The target is the bacterial biotin synthesis protein BioC.

Target sequence: MKQYFIEQRHLPSLTLFFAGWGMDERPFLHYHPADRDLLVCYDYRSLDFDFSLPEGYEDIRVVGWSMGVWAASQVLDRSCLPITESVAVNGTMTPVDDSRGIPNAIYEGTLKGLNDVTLRKFFRRMCGSAVLLEDFLTRSPGRSTDEVKEELLLIAKQAECLAPARFCWSKAVIGKGDLIFVPACQRKAWSELRVPAEEEDMAHYSDVFLQDIVCR

Starting binder sequence: GRVDRFFAMMSREQLEELAEIFRSIGGDITRRDFISIYIQYASSNLPFDDFDDDDDFEEEIEEYVEDYFR

Backbone model:
Amino acid sequence: MKQYFIEQRHLPSLTLFFAGWGMDERPFLHYHPADRDLLVCYDYRSLDFDFSLPEGYEDIRVVGWSMGVWAASQVLDRSCLPITESVAVNGTMTPVDDSRGIPNAIYEGTLKGLNDVTLRKFFRRMCGSAVLLEDFLTRSPGRSTDEVKEELLLIAKQAECLAPARFCWSKAVIGKGDLIFVPACQRKAWSELRVPAEEEDMAHYSDVFLQDIVCR
Amino acid sequence: GRVDRFFAMMSREQLEELAEIFRSIGGDITRRDFISIYIQYASSNLPFDDFDDDDDFEEEIEEYVEDYFR
């Protein structure tokens, strides 16, 4: 994966933010925590992770969004990092699953049909409205459709081959308007893991919510 | 409306696939969950070119479903 410091002031606390599929650092460059450094992770064509970057912090908040929930759980499982809080937002640890993630038929349909047009339609569903999509596009990722299609394929292949992680999330946040990770599937996944879940009135992507939880 | 057009475009196999998704999730599906699953399935599996040009599609689905759930 890619790891990018949005804030690197050598503060004692870190937010380690695992972003969603198709992202880079650009949607998050305006996130400026007052009292924490901020490291954004993305591009899950590989789960290789440089542990030297989060090393030396006294406490780490982990935030996973969407596919970042799965990616974080896989790379941070059994890690020695001083994680004091972990929040999963609009995602599960089983990203391709008929009842606890994105159903197989939906995932395969999205993958097979992916092109410039359908990717923009995906971002519209992700944002929840045309107005919110226009705002997102002012900070749109700089990754090509071919690259993000490869990422979507490799997420599925890795999720099929890897054992389920045992990473312990402190809580989950479920967007009531999530058109990507169905709220019912999120509720089922987190209730079975006995992780406390909260529901918020937001779409799959909420800049306001993510900025708040990341920068807190 | 578009909901009726989507239904008319689904093959028997697609209808069974959609039904299997609902069955796998189980009995605690809310009306919002139904709308979300329906929109996702249609968006991913139907040849629908005008989907992103219509900001009211989610509302149209909600109105359609409202007629079935009181």

All structures and outcomes described here are computed predictions, and none has been checked by experiment.

Round 1 makes the replacement I37L in the binder's third helix. Relative to the starting design, our first incumbent, it leaves the predicted association with the target about the same. Isoleucine rests against the target's V182, and leucine does likewise, although binder I21 loses touch with target I106. The two side chains are equally large and hydrophobic and differ only in where they branch, so V182 seems to accept either shape. The incumbent keeps I37.

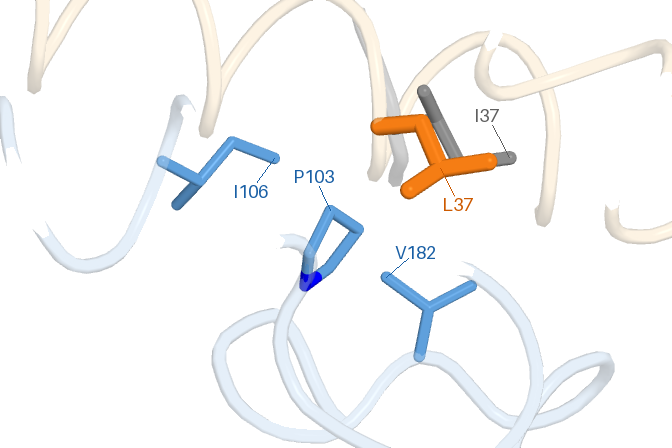
The I37L replacement near target P103, I106 and V182, with the old side chain in gray, the new one in orange and target residues in blue. Throughout, dashed lines are the polar contacts of just the one model drawn; the description keeps to bonds found in a majority of the models.

Round 2 combines S44A and N45V, both in helix 3. Carrying this pair, the modelled complex appears more stable than the incumbent's. Serine 44 lies against target G109 and hydrogen-bonds to target T110. Alanine gives up that bond but fits against both G109 and the target's I106. Asparagine 45 only grazes target A105, I106 and G109, and valine makes no lasting contact there. Elsewhere, binder I39 meets target R125, and binder F51 and D54 gain backbone hydrogen bonds with target K121 and R124, respectively.

Glycine has no side chain, so a small methyl group may let the helix sit snugly over G109 without burying a polar hydroxyl. The replacements arrive together, however, and we cannot credit either one alone. Both are carried forward in the new incumbent.

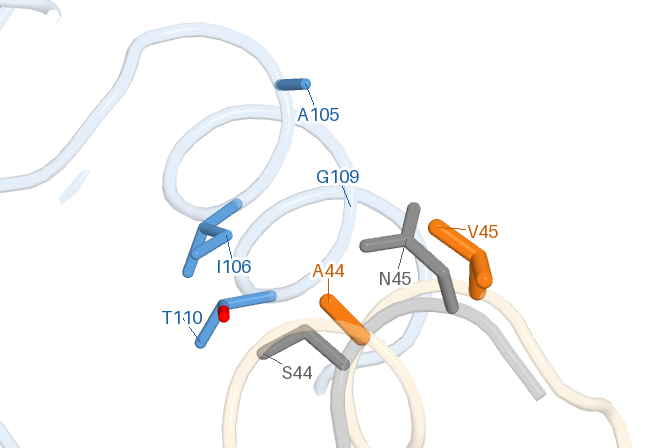
S44A and N45V with target A105, I106, G109 and T110.

Round 3 pairs R32Y with D33I, earlier in the same helix. In this variant, the binder's predicted hold on the target is far weaker. Arginine 32 merely brushes target K176, but aspartate 33 is heavily engaged: it lies against target V182 and A184, accepts a hydrogen bond from the A184 backbone and forms a salt bridge with target R187. The variant cannot be placed reliably on the target, so there are no new contacts to read. Isoleucine can supply neither the charge nor the hydrogen bond, which makes it the natural suspect, though the tyrosine may contribute. Both replacements are dropped.

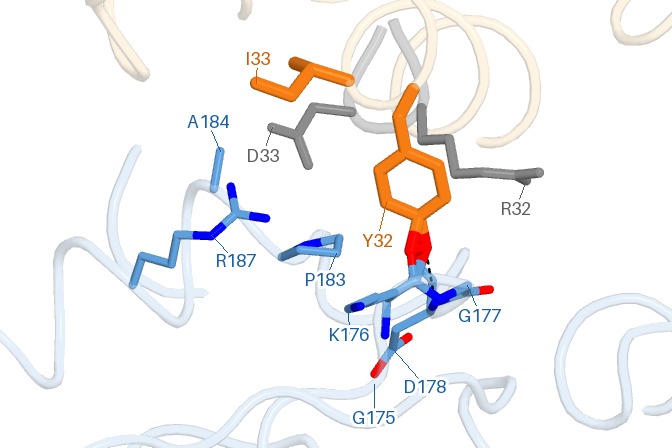
R32Y and D33I with target residues including K176, P183, A184 and R187.

Round 4 tries S43I, also in helix 3. The predicted consequence is strengthened binding. Serine hydrogen-bonds to target R125, whereas isoleucine only skims that residue. Other contacts shift: binder I25, D33 and Y41 gain packing against target S99, P183 and A105, respectively. Meanwhile binder I21 leaves target I106, and binder S36 loses both its contact with target L179 and its hydrogen bond to the backbone of target D178.

The local contacts do not explain the gain. Isoleucine generally suits a helix better than serine does, and it may alter how this one seats. Notice that an exposed hydrogen bond can be worth little, since water competes for both partners. S43I joins the incumbent.

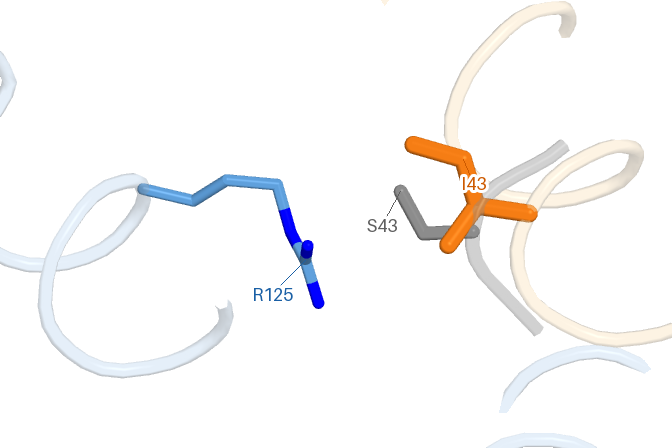
S43I beside target R125.

Round 5 introduces S11T in the loop after helix 1. Per the model, it impairs recognition of the target. Neither serine nor threonine has a stable contact with BioC, yet binder D33 loses target P183 and binder E58 loses a salt bridge to target R125. The extra methyl group might disturb the turn between helices, but the contacts offer no direct explanation. S11 stays.

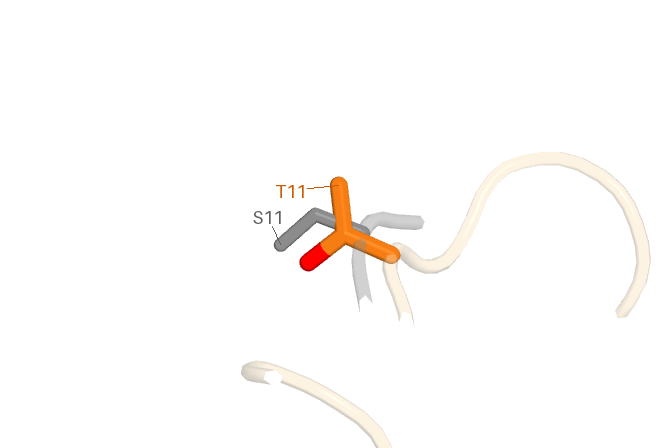
S11T, with no target residue close enough to be drawn.

Round 6 places F51D in the acidic loop after helix 3. It is flagged as a predicted loss of affinity. Position 51 has no persistent target contact in either the incumbent or the variant. Binder Q40 gains target I180, but binder F48 leaves target K121, D33 leaves target P183, and E58 loses its salt bridge to target R124. Exchanging an aromatic ring for another negative charge among so many aspartates could unsettle the loop that presents F48. The incumbent retains F51.

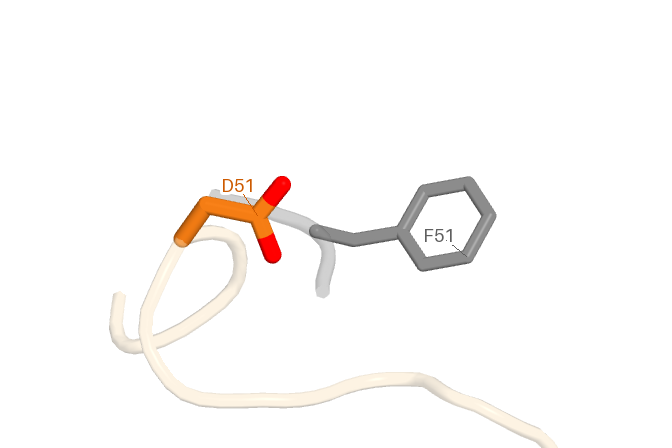
F51D, with no target residue within drawing range.

Round 7 combines E17Y in helix 2 with D28S in the following loop. Relative to the incumbent, the pair weakens the predicted association. Glutamate 17 rests on target A105. Tyrosine keeps that contact and adds hydrogen bonds to the A105 backbone and to target D98, which binder I21 now also touches. At position 28, aspartate and serine both just reach target R187.

The gains come with losses, as binder A44 leaves target G109 and binder D33 loses both target P183 and its bond to the target's A184 backbone. The bulky ring may shift the binder, or removing a negative charge near R187 may be costly, and this round cannot separate the two. Neither replacement is kept.

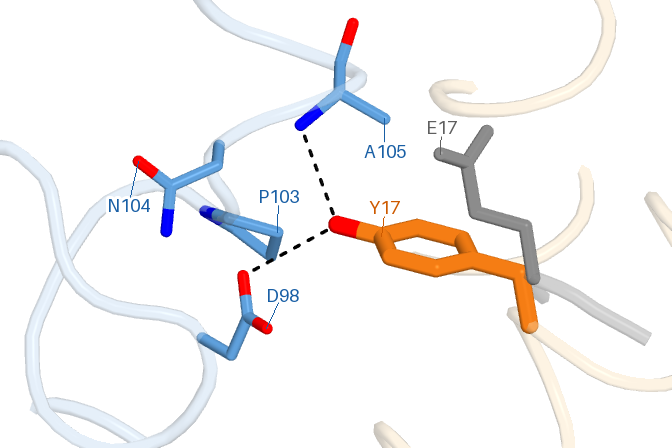
E17Y with target D98, P103, N104 and A105.

Round 8 lengthens a side chain in the acidic loop with D54E. Carrying it, the modelled complex appears less stable than the incumbent's. Aspartate hardly reaches target K121, while the longer glutamate forms a salt bridge with it. At the same time binder F48 loses its packing on K121, and the binder's contacts from D33 to target P183 and from E58 to target R124 disappear. Glutamate may draw the lysine away from the phenylalanine, so a new salt bridge has to be weighed against what it might displace. D54 remains.

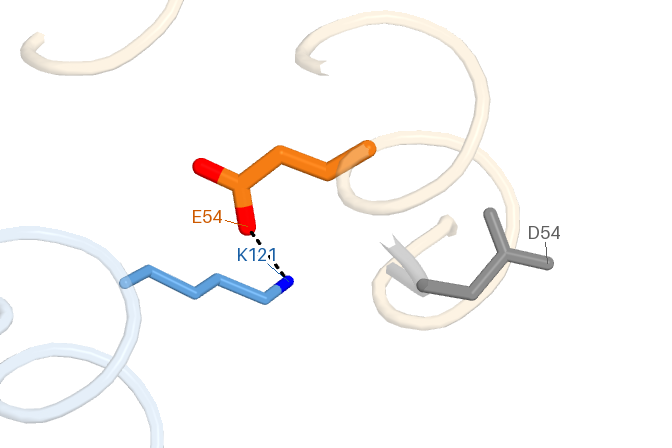
D54E and target K121, with the old binder laid onto the new pose.

Round 9 revisits I37L together with Q40M, about a helical turn away. In this variant, the binder's predicted hold is essentially unchanged. Leucine again takes over isoleucine's contact with target V182. Glutamine 40 touches target I106 and hydrogen-bonds to the backbone of target L179, whereas methionine forgoes the bond and spreads across the target's I106, L179, I180 and V182. Broader hydrophobic contact may roughly repay the lost bond.

The binder's D33 and E58 lose target P183 and R124 here too, so those losses alone are a poor explanation for the earlier setbacks. The incumbent stands.

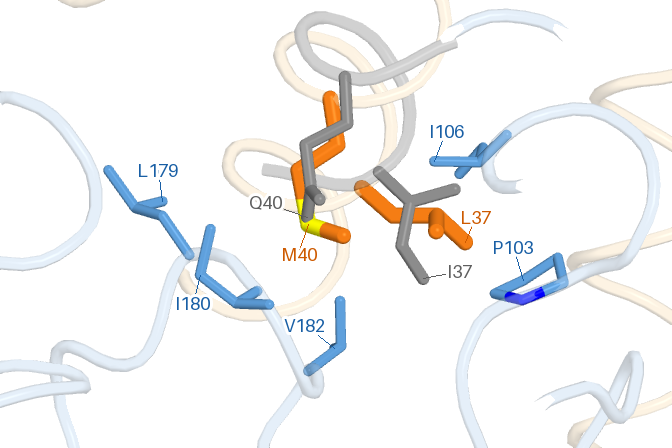
Q40M and I37L with target P103, I106, L179, I180 and V182.

Round 10 makes the replacement D33E in helix 3. The predicted consequence is stronger binding. Glutamate preserves aspartate's packing on target V182, P183 and A184 and its salt bridge to target R187, but not the hydrogen bond to the A184 backbone. Binder D28 gains a backbone hydrogen bond with R187, and binder S24 bonds to target S99, while binder Q40 and E58 lose target I106 and R124, respectively.

The extra methylene may give the carboxylate a more comfortable reach while its stem covers the nonpolar residues. Taken with round 3, this suggests that the charge matters more than the backbone bond. D33E enters the incumbent.

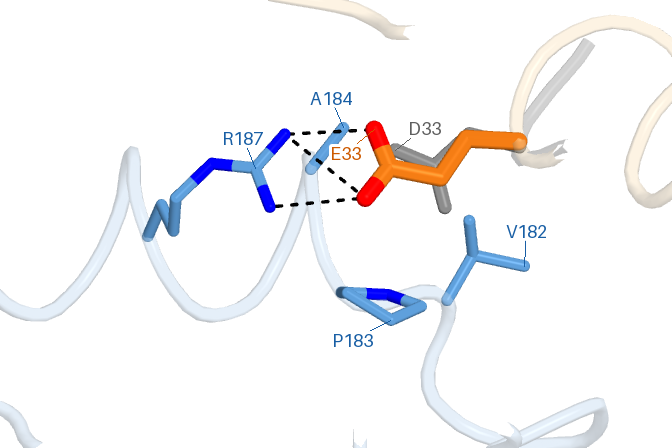
D33E with target V182, P183, A184 and R187.

Round 11 tests I37L on this updated background. Per the model, it leaves recognition of the target intact. Leucine sits against target V182 just as isoleucine does, again suggesting that either branching pattern serves. The hydrogen bond from binder S24 to target S99 vanishes at no evident cost. I37 is retained.

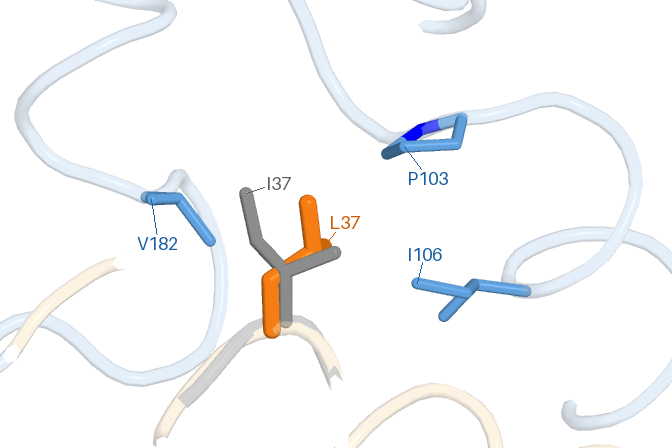
I37L beside target P103, I106 and V182.

Round 12 puts D67L in helix 4, near the binder's C terminus. The flag here is an expected drop in affinity. Neither residue engages the target. Binder S24 loses its bond to target S99, binder S24 and I25 gain backbone hydrogen bonds with target K188, and binder I43 settles against target R125. These shifts do not account for the result, although a hydrophobic side chain at a probably exposed site could be unfavorable for the binder itself. The replacement is discarded.

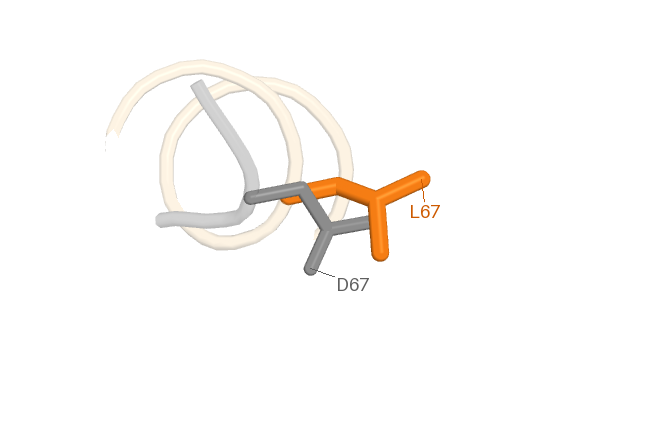
D67L, with no target residue near enough to show.

Round 13 tries A8N in helix 1. Relative to the incumbent, it weakens the computed association. Position 8 makes no regular contact with BioC as either residue. Binder S24 trades its bond to target S99 for packing on target D98 and a backbone bond with target K188, and binder Q40 regains target I106. Asparagine is a much poorer helix former than alanine, so the cost may lie in the fold. A8 stays.

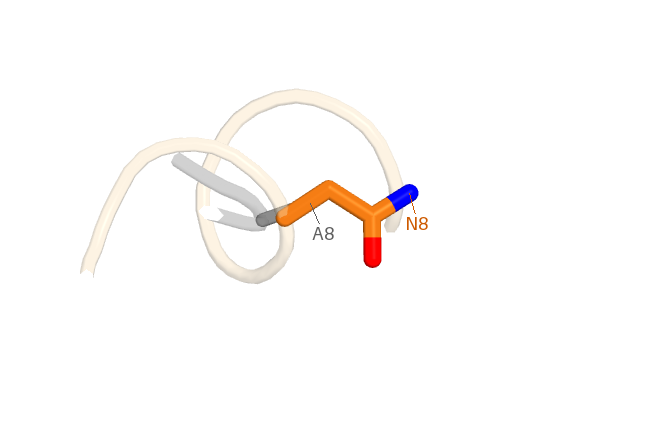
A8N, with no target residue in drawing range.

Round 14 removes a hydroxyl from helix 3 with S36A. Carrying it, the complex is predicted to be less stable than the incumbent's. Serine lightly touches target L179 and V182, and alanine only L179. Binder S24 moves from target S99 to D98, I43 packs against target R125, and D49 gains a hydrogen bond to target N115. The contacts give no clear cause, but they do show that a residue on the fringe of the interface need not be free to change. S36 is kept.

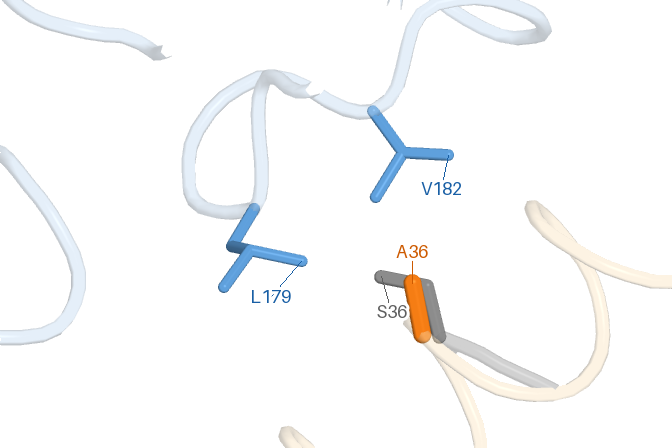
S36A with target L179 and V182.

Round 15 combines E17G and I21R in helix 2. In this variant, the predicted hold on the target is much weaker. In the incumbent, glutamate 17 just grazes target A105 and isoleucine 21 packs against target P103. The variant has no dependable bound arrangement to compare. Glycine tends to loosen a helix, and arginine brings a long, charged side chain to a nonpolar proline contact, so either or both could be responsible. Neither is carried forward.

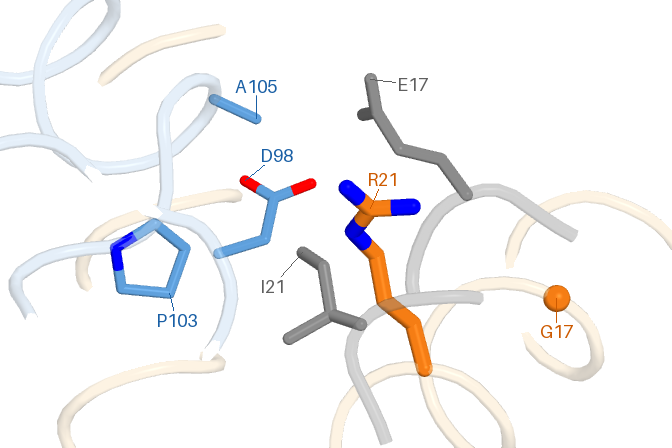
I21R and E17G with target D98, P103 and A105, the variant laid onto the earlier design's pose.

Round 16 makes D50A in the acidic loop. The expected consequence is weakened binding. Neither side chain holds a contact with the target. Binder S24 exchanges target S99 for a backbone bond with K188, while binder I43 and F48 gain packing on target R125 and T118, respectively. Nothing here directly explains the loss, though the aspartate may shape the loop or add to its general attraction toward the target's K121, R124 and R125. D50 remains.

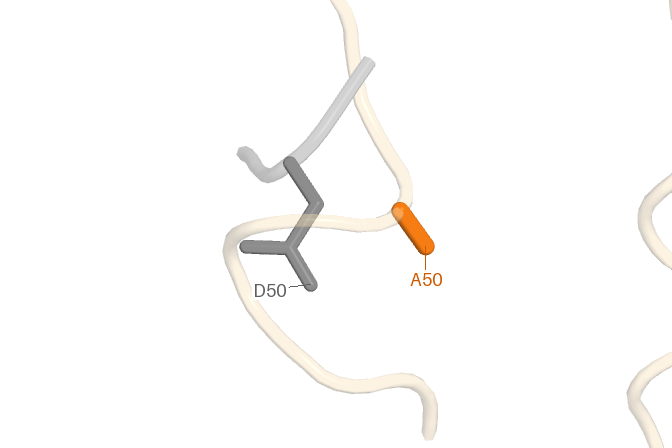
D50A, with the old binder laid onto the new pose and no target residue close enough to draw.

Round 17 introduces I39R in helix 3. Per the model, it severely impairs recognition of the target. Neither residue contacts BioC consistently in this background, and the other changes are modest: binder Q40 regains target I106, and binder S24 loses target S99, as it also does in the neutral round 11. Isoleucine may support the binder's own packing, or arginine may be repelled by target R125, which I39 touches in round 2. Both ideas go beyond what the contacts show. The incumbent keeps I39.

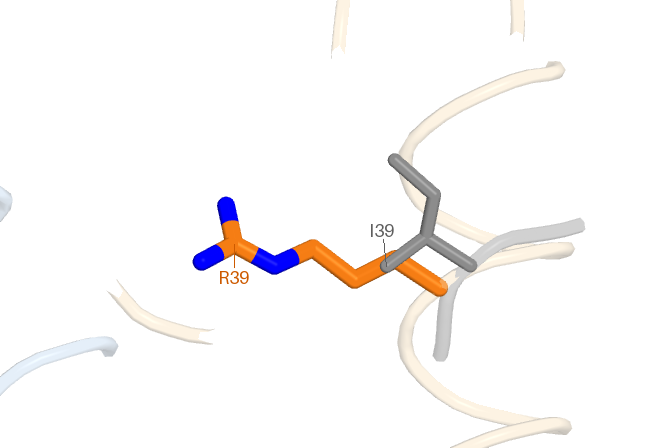
I39R, with no target residue close enough to appear.

The best design is therefore the incumbent from round 10, carrying D33E, S43I, S44A and N45V. It is predicted to bind far better than the starting design, and its interface is modelled with confidence.

Final binder sequence: GRVDRFFAMMSREQLEELAEIFRSIGGDITRREFISIYIQYAIAVLPFDDFDDDDDFEEEIEEYVEDYFR

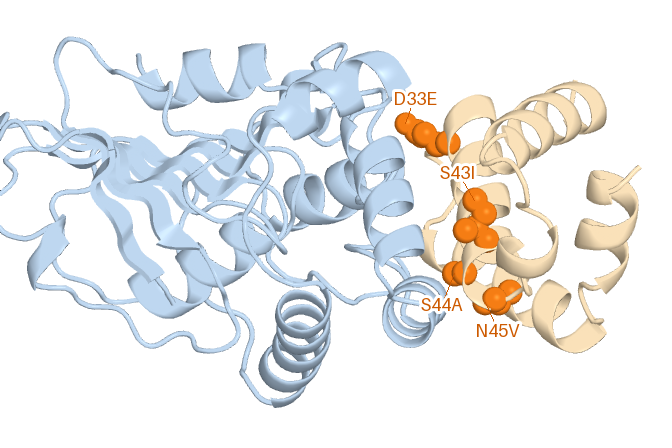
The whole final complex, with the target in pale blue, the binder in pale orange and the side chains that differ from the start as orange spheres.

For this target, the predictions favor a nonpolar center with acidic residues on either side. In the center, binder I21 covers target P103, I25 covers S99 and C185, and I29 covers A184. The aromatic binder Y41 lies over target A105 and I106. Binder position 37 accepts isoleucine or leucine against target V182, and position 40 appears to tolerate glutamine or methionine. The predictions also favor isoleucine over serine at 43, and a small alanine at 44 facing target I106 and G109, the latter tested only alongside V45.

On one side, the predictions favor a carboxylate at binder position 33, preferably glutamate, which joins binder D28 in pairing with target R187. On the other, binder F48, D49 and D52 gather around target K121, while binder E58 pairs with target R125.

The predictions disfavor arginine at binder position 39 and the pairs R32Y with D33I and E17G with I21R most strongly. They also argue for leaving the acidic loop as it is and for keeping the binder's A8, S11, S36 and D67, despite their having little or no contact with BioC. Extra contacts alone are not a reliable guide, because variants that add a salt bridge or hydrogen bonds can still be predicted to bind less well.